Reading a minibinder's interface with a phosphopantetheinyl transferase

The surface this binder covers is built from helices, a short stretch of strand and several loops, one of them rich in glycine, and it mixes nonpolar side chains with charged ones. It belongs to a 4'-phosphopantetheinyl transferase domain-containing protein from Frigoribacterium. The binder is a three-helix miniprotein of 66 residues.

Target sequence: MTSARVWLLDLDRDPDAGGPTAPEVGDEHERARAAAFADATDARRYLAAHRALRLLVSSCTGRDAASLVFDREPCRGCGGRHGRPVLRTADDLHVSLSRSGRWAAVALRTGAAVGVDVERARPAGALEHLRPDVSPEDVDVDVLRAWVRKEALLKSTGEGLTTAMSTIRLSRRPDGTRTDGRRGTVHDLESVADVVLAVAGDGLSRPVFTDASPDVLSVRP

Starting binder sequence: MSKEEDKRAFMYFWYLVALWENLLNRQRREGTASPEEVANTEYAFELLRDRLAEVDVEEDLRFFAR

Here is the predicted structure of the unmutated complex.
């Protein structure tokens, strides 16, 4: 069993503090992807999230943030390189990034894969029309909560969009974690922010969580 | 799992996200749904868009949209 570190970040605070998004920190792929967003706020948030990922990996590895090289796993479905990011130059450090509006979650884990998912909260019951596709098996769980748990788990295995969430049944353990008995362990993370957040992985013990309230936005490596 | 089936499922998901965005904008313009129905559709669209934005598929996006 191994642990992970998880951060929740407010993307609207960090970029406004003047942190650079200059080319020497991000790479051309990240800049090209940001340029494809129609909404300037979405582009800024994308760059801020990827800058934060680089700074956090830099802190954990001692490598310069601008020198980090990320690759994408081949998609299990089509073989294209659009799967979860993998750190090419860091041995055995696994990463996961999730964004929802102004929020980003970053998970880092040494020794095994990790998945993280964050969504800004919605009113209870607002997503019930999605229940058949997300959580038909457990009507007592809010659909968004089920989504976030299952997304984190599927990210941790690299399955992504290729596996229907409705086929996953999560059972609660006495310690409050959840599992489907074969993919791994899911941990709900509670935040002062109005989000739903989970982290998952095979053999994942309780992570170290840094909540990204305004005080966390200036986190240095 | 068939590689061809997986590729098609992924490309249809991206196509569905685009269709949902267009449908939401039409509902807003036409006023044909209750405020709650519009909001719930928007919440579902945002959820799918958040997920798809995590997938970097620039080279395949053009193919799917055909």
């Amino acid at each position: 069993m191994t642990s992970a570190r998880v951060w929740l970040l407010d993307l609207d605070r960090d970029p406004d503090a003047g942190g650079p998004t200059a080319p020497e920190v991000g790479d051309e792929h990240e800049r090209a992807r940001a340029a494809a967003f129609a909404d300037a706020t979405d582009a800024r948030r994308y760059l801020a999230a990827h800058r934060a990922l680089r700074l956090l990996v830099s802190s954990c590895t001692g490598r310069d943030a601008a020198s980090l090289v990320f690759d994408r796993e081949p998609c299990r479905g089509c073989g294209g390189r659009h799967g979860r990011p993998v750190l090419r130059t860091a041995d055995d450090l696994h990463v996961s990034l999730s964004r929802s509006g102004r929020w980003a979650a970053v998970a880092l884990r040494t020794g095994a894969a990790v998945g993280v998912d964050v969504e800004r909260a919605r009113p209870a019951g607002a997503l019930e029309h999605l229940r058949p596709d997300v959580s038909p098996e457990d009507v007592d769980v809010d659909v968004l909560r089920a989504w976030v748990r299952k997304e984190a788990l599927l990210k941790s295995t690299g399955e992504g969009l290729t596996t229907a969430m409705s086929t996953i049944r999560l059972s609660r353990r006495p310690d409050g974690t959840r599992t489907d008995g074969r993919r791994g362990t899911v941990h709900d993370l509670e935040s002062v922010a109005d989000v739903v957040l989970a982290v998952a992985g095979d053999g994942l013990s309780r992570p170290v969580f840094t909540d990204a309230s305004p005080d966390v936005l200036s986190v240095r490596p | 799992m068939s590689k061809e089936e997986d590729k098609r499922a992924f490309m249809y998901f991206w196509y569905l996200v685009a269709l949902w965005e267009n449908l939401l904008n039409r509902q807003r313009r036409e006023g044909t749904a209750s405020p709650e129905e519009v909001a719930n559709t928007e919440y579902a669209f945002e959820l799918l868009r958040d997920r798809l934005a995590e997938v970097d598929v620039e080279e395949d996006l053009r193919f799917f949209a055909r």

All structures and binding outcomes here are computational estimates, and none has been measured. Each step mutates the incumbent, meaning the best design so far, and is judged against it. Mutations are always in the binder, and target residues are marked as such.

Q: What do Asp6Ala in helix 1 and Asp60Tyr and Leu61Phe in helix 3 do to the starting design?

A: The trio is predicted to be harmless but no real help, so the start remains the incumbent. Position 6 loses its contact with target Gly77, Tyr60 only grazes target Leu161, and position 61 has no lasting partner before or after. The binder shifts, but none of the new side chains finds a firm hold.

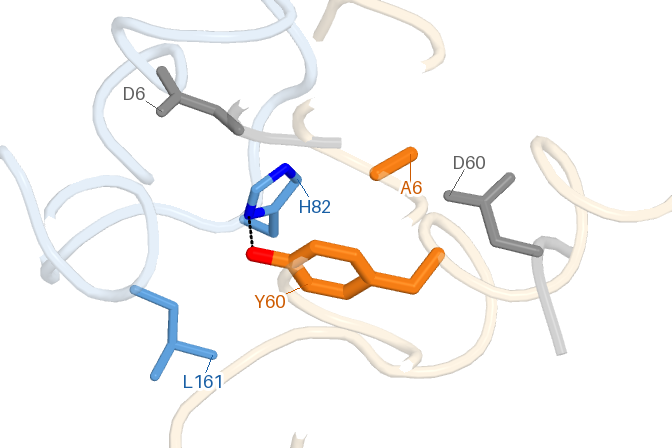
Asp6Ala and Asp60Tyr near target His82 and Leu161, with the old binder laid onto the new pose, old side chains gray, new ones orange and target residues blue. Only one of the repeated predictions is pictured each time, with dashes for its possible hydrogen bonds; the text follows the consensus of the predictions, so the two can differ.

Q: How does Phe10His, in helix 1, fare on its own?

A: It is predicted to boost binding and is carried forward. Phe10 lies against target His82 and Leu161, whereas His10 meets Cys78 in the target's glycine-rich loop. The smaller, more polar ring may suit that loop, though new contacts from Leu47 to target Leu127 and from Leu61 to target Ala36 could also contribute.

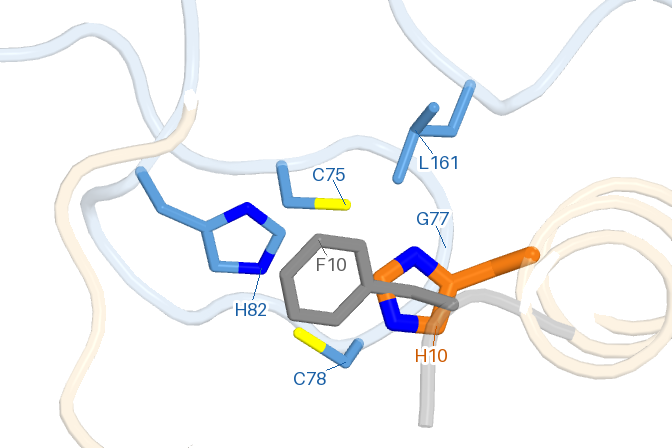
Phe10His with target Cys75, Gly77, Cys78, His82 and Leu161.

Q: What follows from Phe13His and Leu16Phe in helix 1, with Leu47Tyr in helix 2?

A: The result is a far poorer predicted binder, with no reliable placement on the target. In the incumbent, Phe13 and Leu47 both touch target Trp147 and nearby leucines, while Leu16 rests on target Asp133. Adding polarity and bulk around this nonpolar patch probably disrupts it, but no single mutation can be blamed.

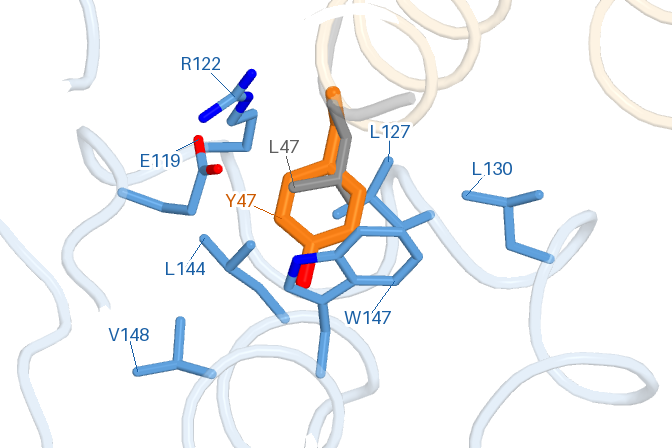
Leu47Tyr, laid onto the earlier design's pose, among target Glu119, Leu127, Leu144 and Trp147.

Q: And Trp20Met in helix 1, paired with Ala65Arg in helix 3?

A: This step is predicted to diminish binding and is dropped. The broad ring of Trp20 covers target His129 and Leu130, contacts that methionine does not keep. Arg65 engages more than alanine does, hydrogen bonding to the backbone of target Ala36 and leaning on target Phe37 and Ala38, yet the pair still loses ground.

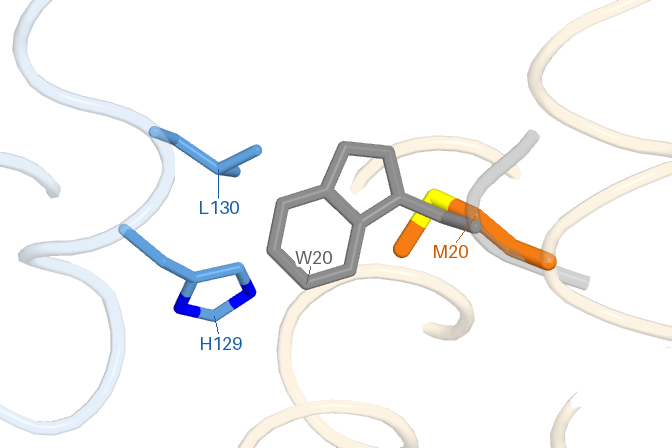
Trp20Met beside target His129 and Leu130.

Q: What happens when helix 1 takes Ala9Gly, Tyr12Arg and Trp20Ser together?

A: They are predicted to be helpful, and all three enter the incumbent. Gly9 only brushes target Thr162, where alanine sits snugly. Position 12 trades a hydrogen bond to target Asp133 for contact with target Ala164, and Ser20 lets go of target His129 and Leu130. Elsewhere, Ala44 reaches target His129, Asp60 forms a salt bridge with target Arg33, and Asp50 no longer lies near the like charge of target Glu119. These indirect changes may outweigh the lost packing.

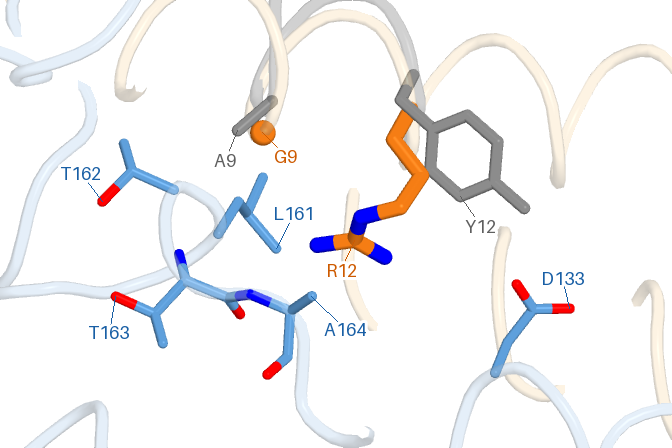
Tyr12Arg and Ala9Gly with target Asp133, Leu161, Thr162 and Ala164.

Q: What about His10Phe and Arg12Tyr, along with Tyr43Phe in helix 2?

A: Predicted binding diminishes, and the incumbent stands. Phe43 keeps tyrosine's contacts with target Arg122, Pro123 and Ala126. Phe10 returns to target His82 and Leu161, and Tyr12 regains its hydrogen bond to target Asp133. The cost may lie elsewhere, since Asp50 again approaches target Glu119 and the Ala53 backbone loses a hydrogen bond to target Arg33.

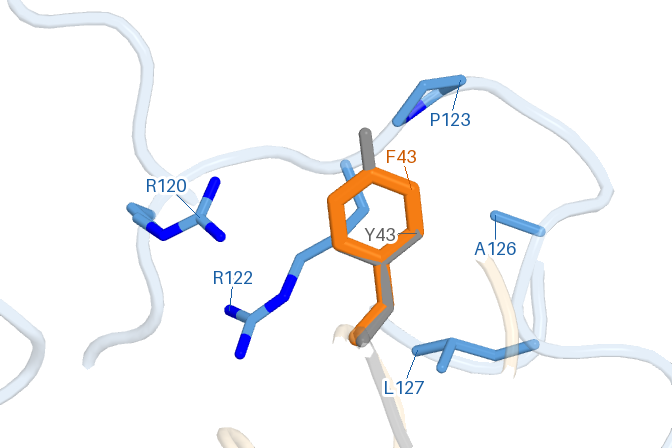
Tyr43Phe with target Arg120, Arg122, Pro123 and Ala126.

Q: How does the design respond to Arg12Thr with Ala44Tyr, in helix 2?

A: The pair is predicted to be very harmful. Thr12 gives up target Ala164, and Tyr44 touches only target Leu130, where alanine also meets target His129. Leu16 parts from target Asp133 and Arg51 from target Trp147, suggesting that a large ring in alanine's space may pry the surfaces apart.

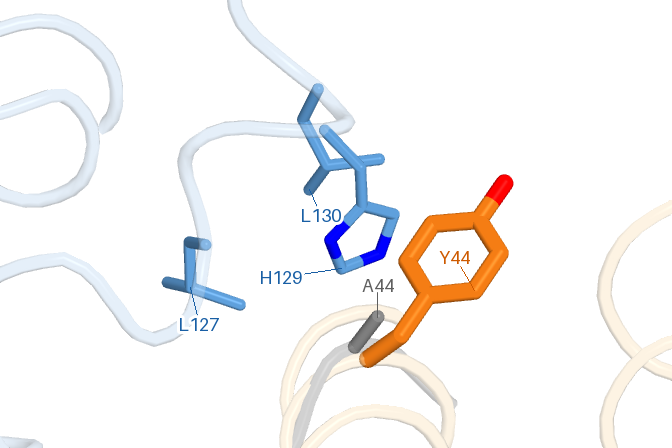
Ala44Tyr beside target Leu127, His129 and Leu130.

Q: What does Val55Gly do in the loop between helices 2 and 3?

A: This single mutation makes a poorer predicted binder. Valine presses against target Leu161, while glycine merely skims target Arg72, and both Ala53 and Asp60 lose their bonds to target Arg33. Valine probably supplies nonpolar contact and also steadies the loop, neither of which flexible glycine does well.

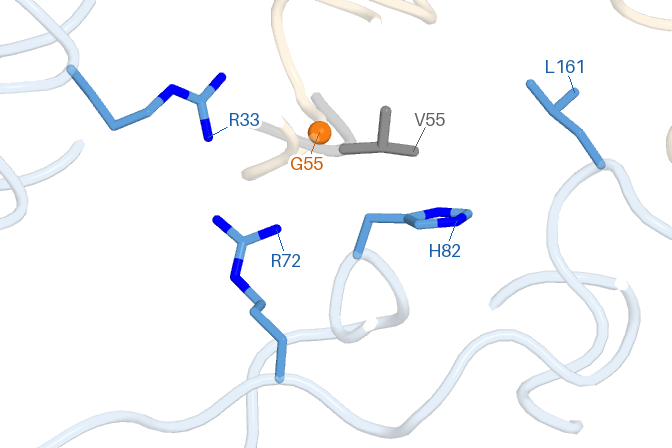
Val55Gly with target Arg33, Arg72, His82 and Leu161.

Q: Where do Phe13Gln and Leu61Phe lead?

A: They are predicted to diminish binding. Gln13 loses the ring's contact with target Leu161, and Phe61 only grazes target Phe37, whereas leucine rests on target Ala36. The binder shifts, and His10 leaves the target's glycine-rich loop. Polar glutamine seems a poor partner for leucine, although either mutation could be responsible.

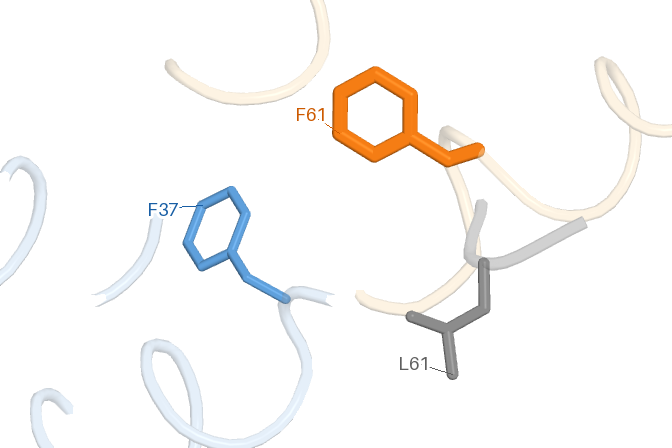
Leu61Phe near target Phe37, with the old binder laid onto the new pose.

Q: What comes of Leu47Phe and Arg51Lys in helix 2, plus Asp60Glu?

A: The combination is predicted to be harmful. Phe47 adds contacts with target Leu127 and Leu144, but the pose moves. Arg51 bridges to target Glu151, whereas Lys51 pairs with target Asp117 and Glu119, and Glu60 drops the salt bridge to target Arg33. Keeping each residue's chemical class does not guarantee keeping its partners.

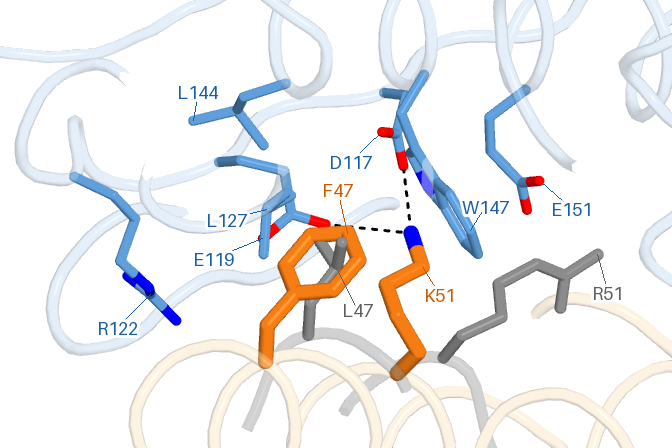
Arg51Lys and Leu47Phe among target Asp117, Glu119, Leu144, Trp147 and Glu151.

Q: How do Gly9Ala and, in helix 3, Phe64Tyr compare with the incumbent?

A: They give a poorer predicted binder. Ala9 finds no stable contact, and Tyr64 loses phenylalanine's hold on target Phe37. The added hydroxyl may disfavor that pairing of rings, and Asp50 is also back near the negative charge of target Glu119.

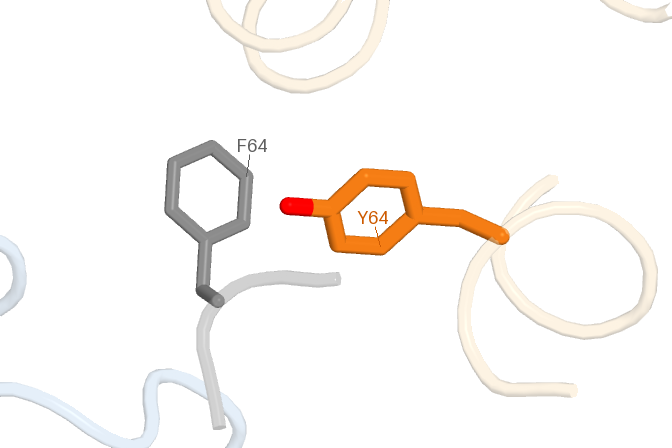
Phe64Tyr, with the old binder laid onto the new pose and no target residue close enough to draw.

Q: What is the effect of Tyr43Ala with Arg51Lys?

A: Binding is predicted to diminish. This time Lys51 retains arginine's contacts with target Trp147, Glu151 and Leu161, salt bridge included. Ala43, however, cannot cover target Arg122, Pro123 and Ala126 as tyrosine does. The missing ring is the likelier cause, though it is not tested alone.

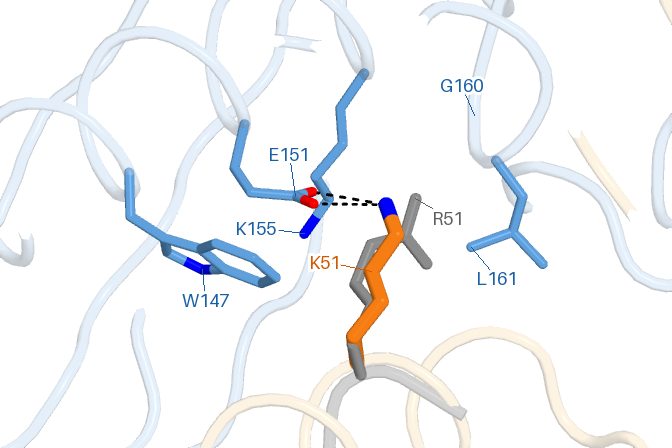
Arg51Lys with target Trp147, Glu151, Lys155 and Leu161.

Q: What about Asn40Leu by itself, in helix 2?

A: It is predicted to diminish binding sharply, leaving no trustworthy model of the complex. Asn40 sits against target Ala126. A larger side chain with no polar amide may not fit there, but that one contact does not explain so large a loss.

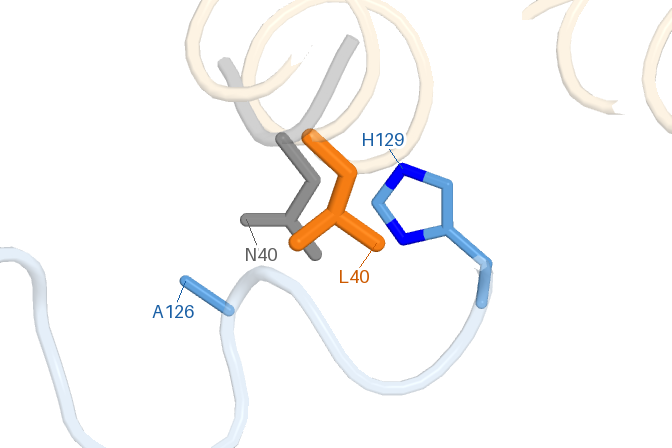
Asn40Leu beside target Ala126 and His129.

Q: What happens with Asp6Ala and Ser20Trp?

A: This better predicted binder becomes the incumbent. Position 6 moves from target Arg76 to target Thr162, and Trp20 again covers target His129 and Leu130. His10 leaves the glycine-rich loop for target Leu161, while Phe13 gains target Trp147. More nonpolar packing along helix 1 plausibly explains the gain, which belongs to the pair.

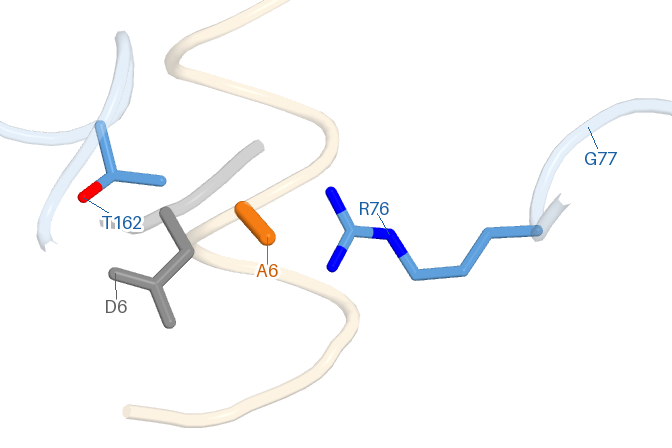
Asp6Ala with target Arg76, Gly77 and Thr162.

Q: How does Trp20Asn fare alongside Thr41Ser, in helix 2?

A: Predicted binding is about unchanged, so the incumbent stays. Asn20 replaces the ring's packing with a hydrogen bond to target His129, which position 41 only brushes in either form. A polar bond may be able to stand in for nonpolar contact here.

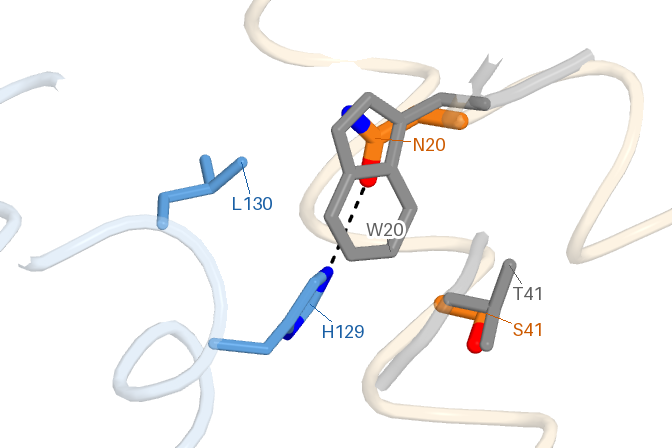
Trp20Asn and Thr41Ser near target His129 and Leu130.

Q: And His10Phe together with Asp60Met?

A: The pair is predicted to boost binding, and both mutations are kept. In a shifted pose, Met60 settles against target His82, which aspartate hardly reaches, and Phe63 gains target Gly79. Phe10 has only glancing contact with target Leu161 and Thr162. Methionine's flexible, nonpolar chain is an appealing explanation, but this step does not isolate it.

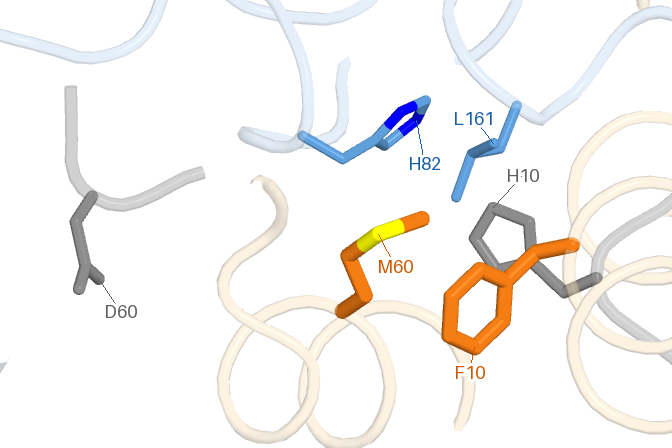
Asp60Met and His10Phe near target His82 and Leu161, with the old binder laid onto the new pose.

Q: What do Ser2Leu, near the binder's amino terminus, Asn40Val and Leu47Asp do?

A: They are predicted to be severely harmful, and no dependable pose emerges. In the incumbent, Ser2 skims target Gly77, Asn40 meets target Ala126, and Leu47 nestles among target Glu119, Leu144 and Trp147. Aspartate would put a negative charge beside a glutamate and nonpolar groups, though losing Asn40 could also be enough.

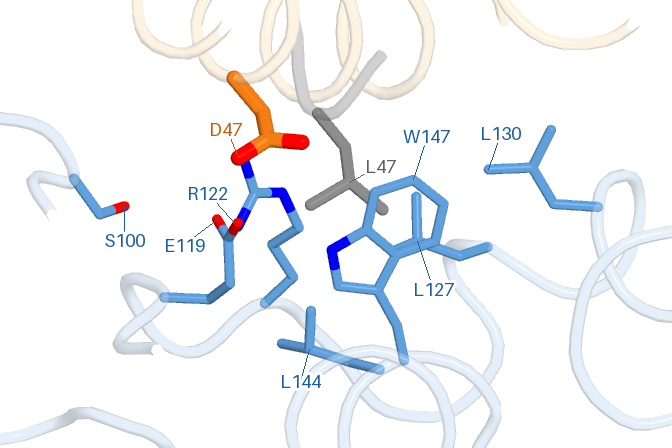
Leu47Asp among target Glu119, Arg122, Leu144 and Trp147.

Q: What results from Gly9Ala with Arg12Ile?

A: The variant is a much poorer predicted binder and is set aside. Ile12 loses arginine's contact with target Ala164, and both new side chains only graze target Leu161. As the binder shifts, Met1 and Ala6 leave target Thr162 and Phe13 leaves target Trp147, so helix 1 seems to sit less well.

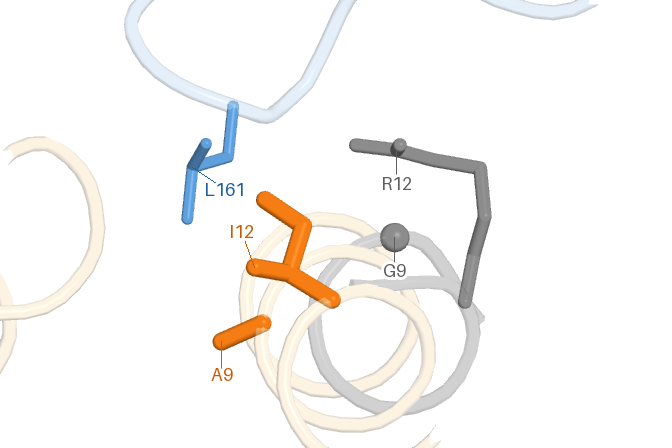
Arg12Ile and Gly9Ala near target Leu161, with the old binder laid onto the new pose.

The best design overall is the incumbent formed by His10Phe and Asp60Met. It differs from the start by Asp6Ala, Ala9Gly, Tyr12Arg and Asp60Met, since positions 10 and 20 return to their original residues. It is a far better predicted binder than the start, with a confidently modelled interface.

Final binder sequence: MSKEEAKRGFMRFWYLVALWENLLNRQRREGTASPEEVANTEYAFELLRDRLAEVDVEEMLRFFAR

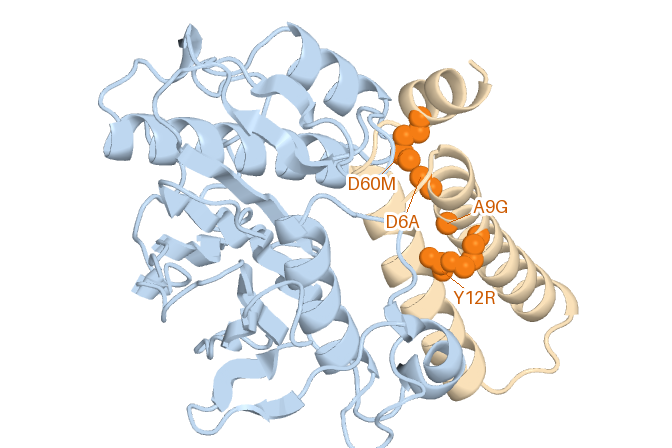
The whole final complex, with the target pale blue, the binder pale orange and side chains that differ from the start as orange spheres.

The predictions favor a nonpolar center, with binder Phe13, Leu47 and Leu48 around target Trp147, and Phe13 and Val55 on target Leu161. Salt bridges border it, from Glu46, Arg51 and Glu54 to target Arg120, Glu151 and Lys155 respectively. Facing the target stretch from Arg122 to Leu130, they favor asparagine at binder position 40, an aromatic ring at 43 and a small residue at 44. Along target Leu161 to Ala164, the preferred combination is small residues at 6 and 9 with arginine at 12, while Met60 and Phe63 cover target His82 and the glycine-rich loop. Positions 10 and 20 accept several side chains, depending on the accompanying mutations.

The clearest things to avoid are leucine at 40 and glycine at 55, each predicted to be harmful alone. Combined mutations also argue, less directly, against polar residues at 13, charge or a ring at 47, bulk at 44, lysine at 51 and replacing Arg12.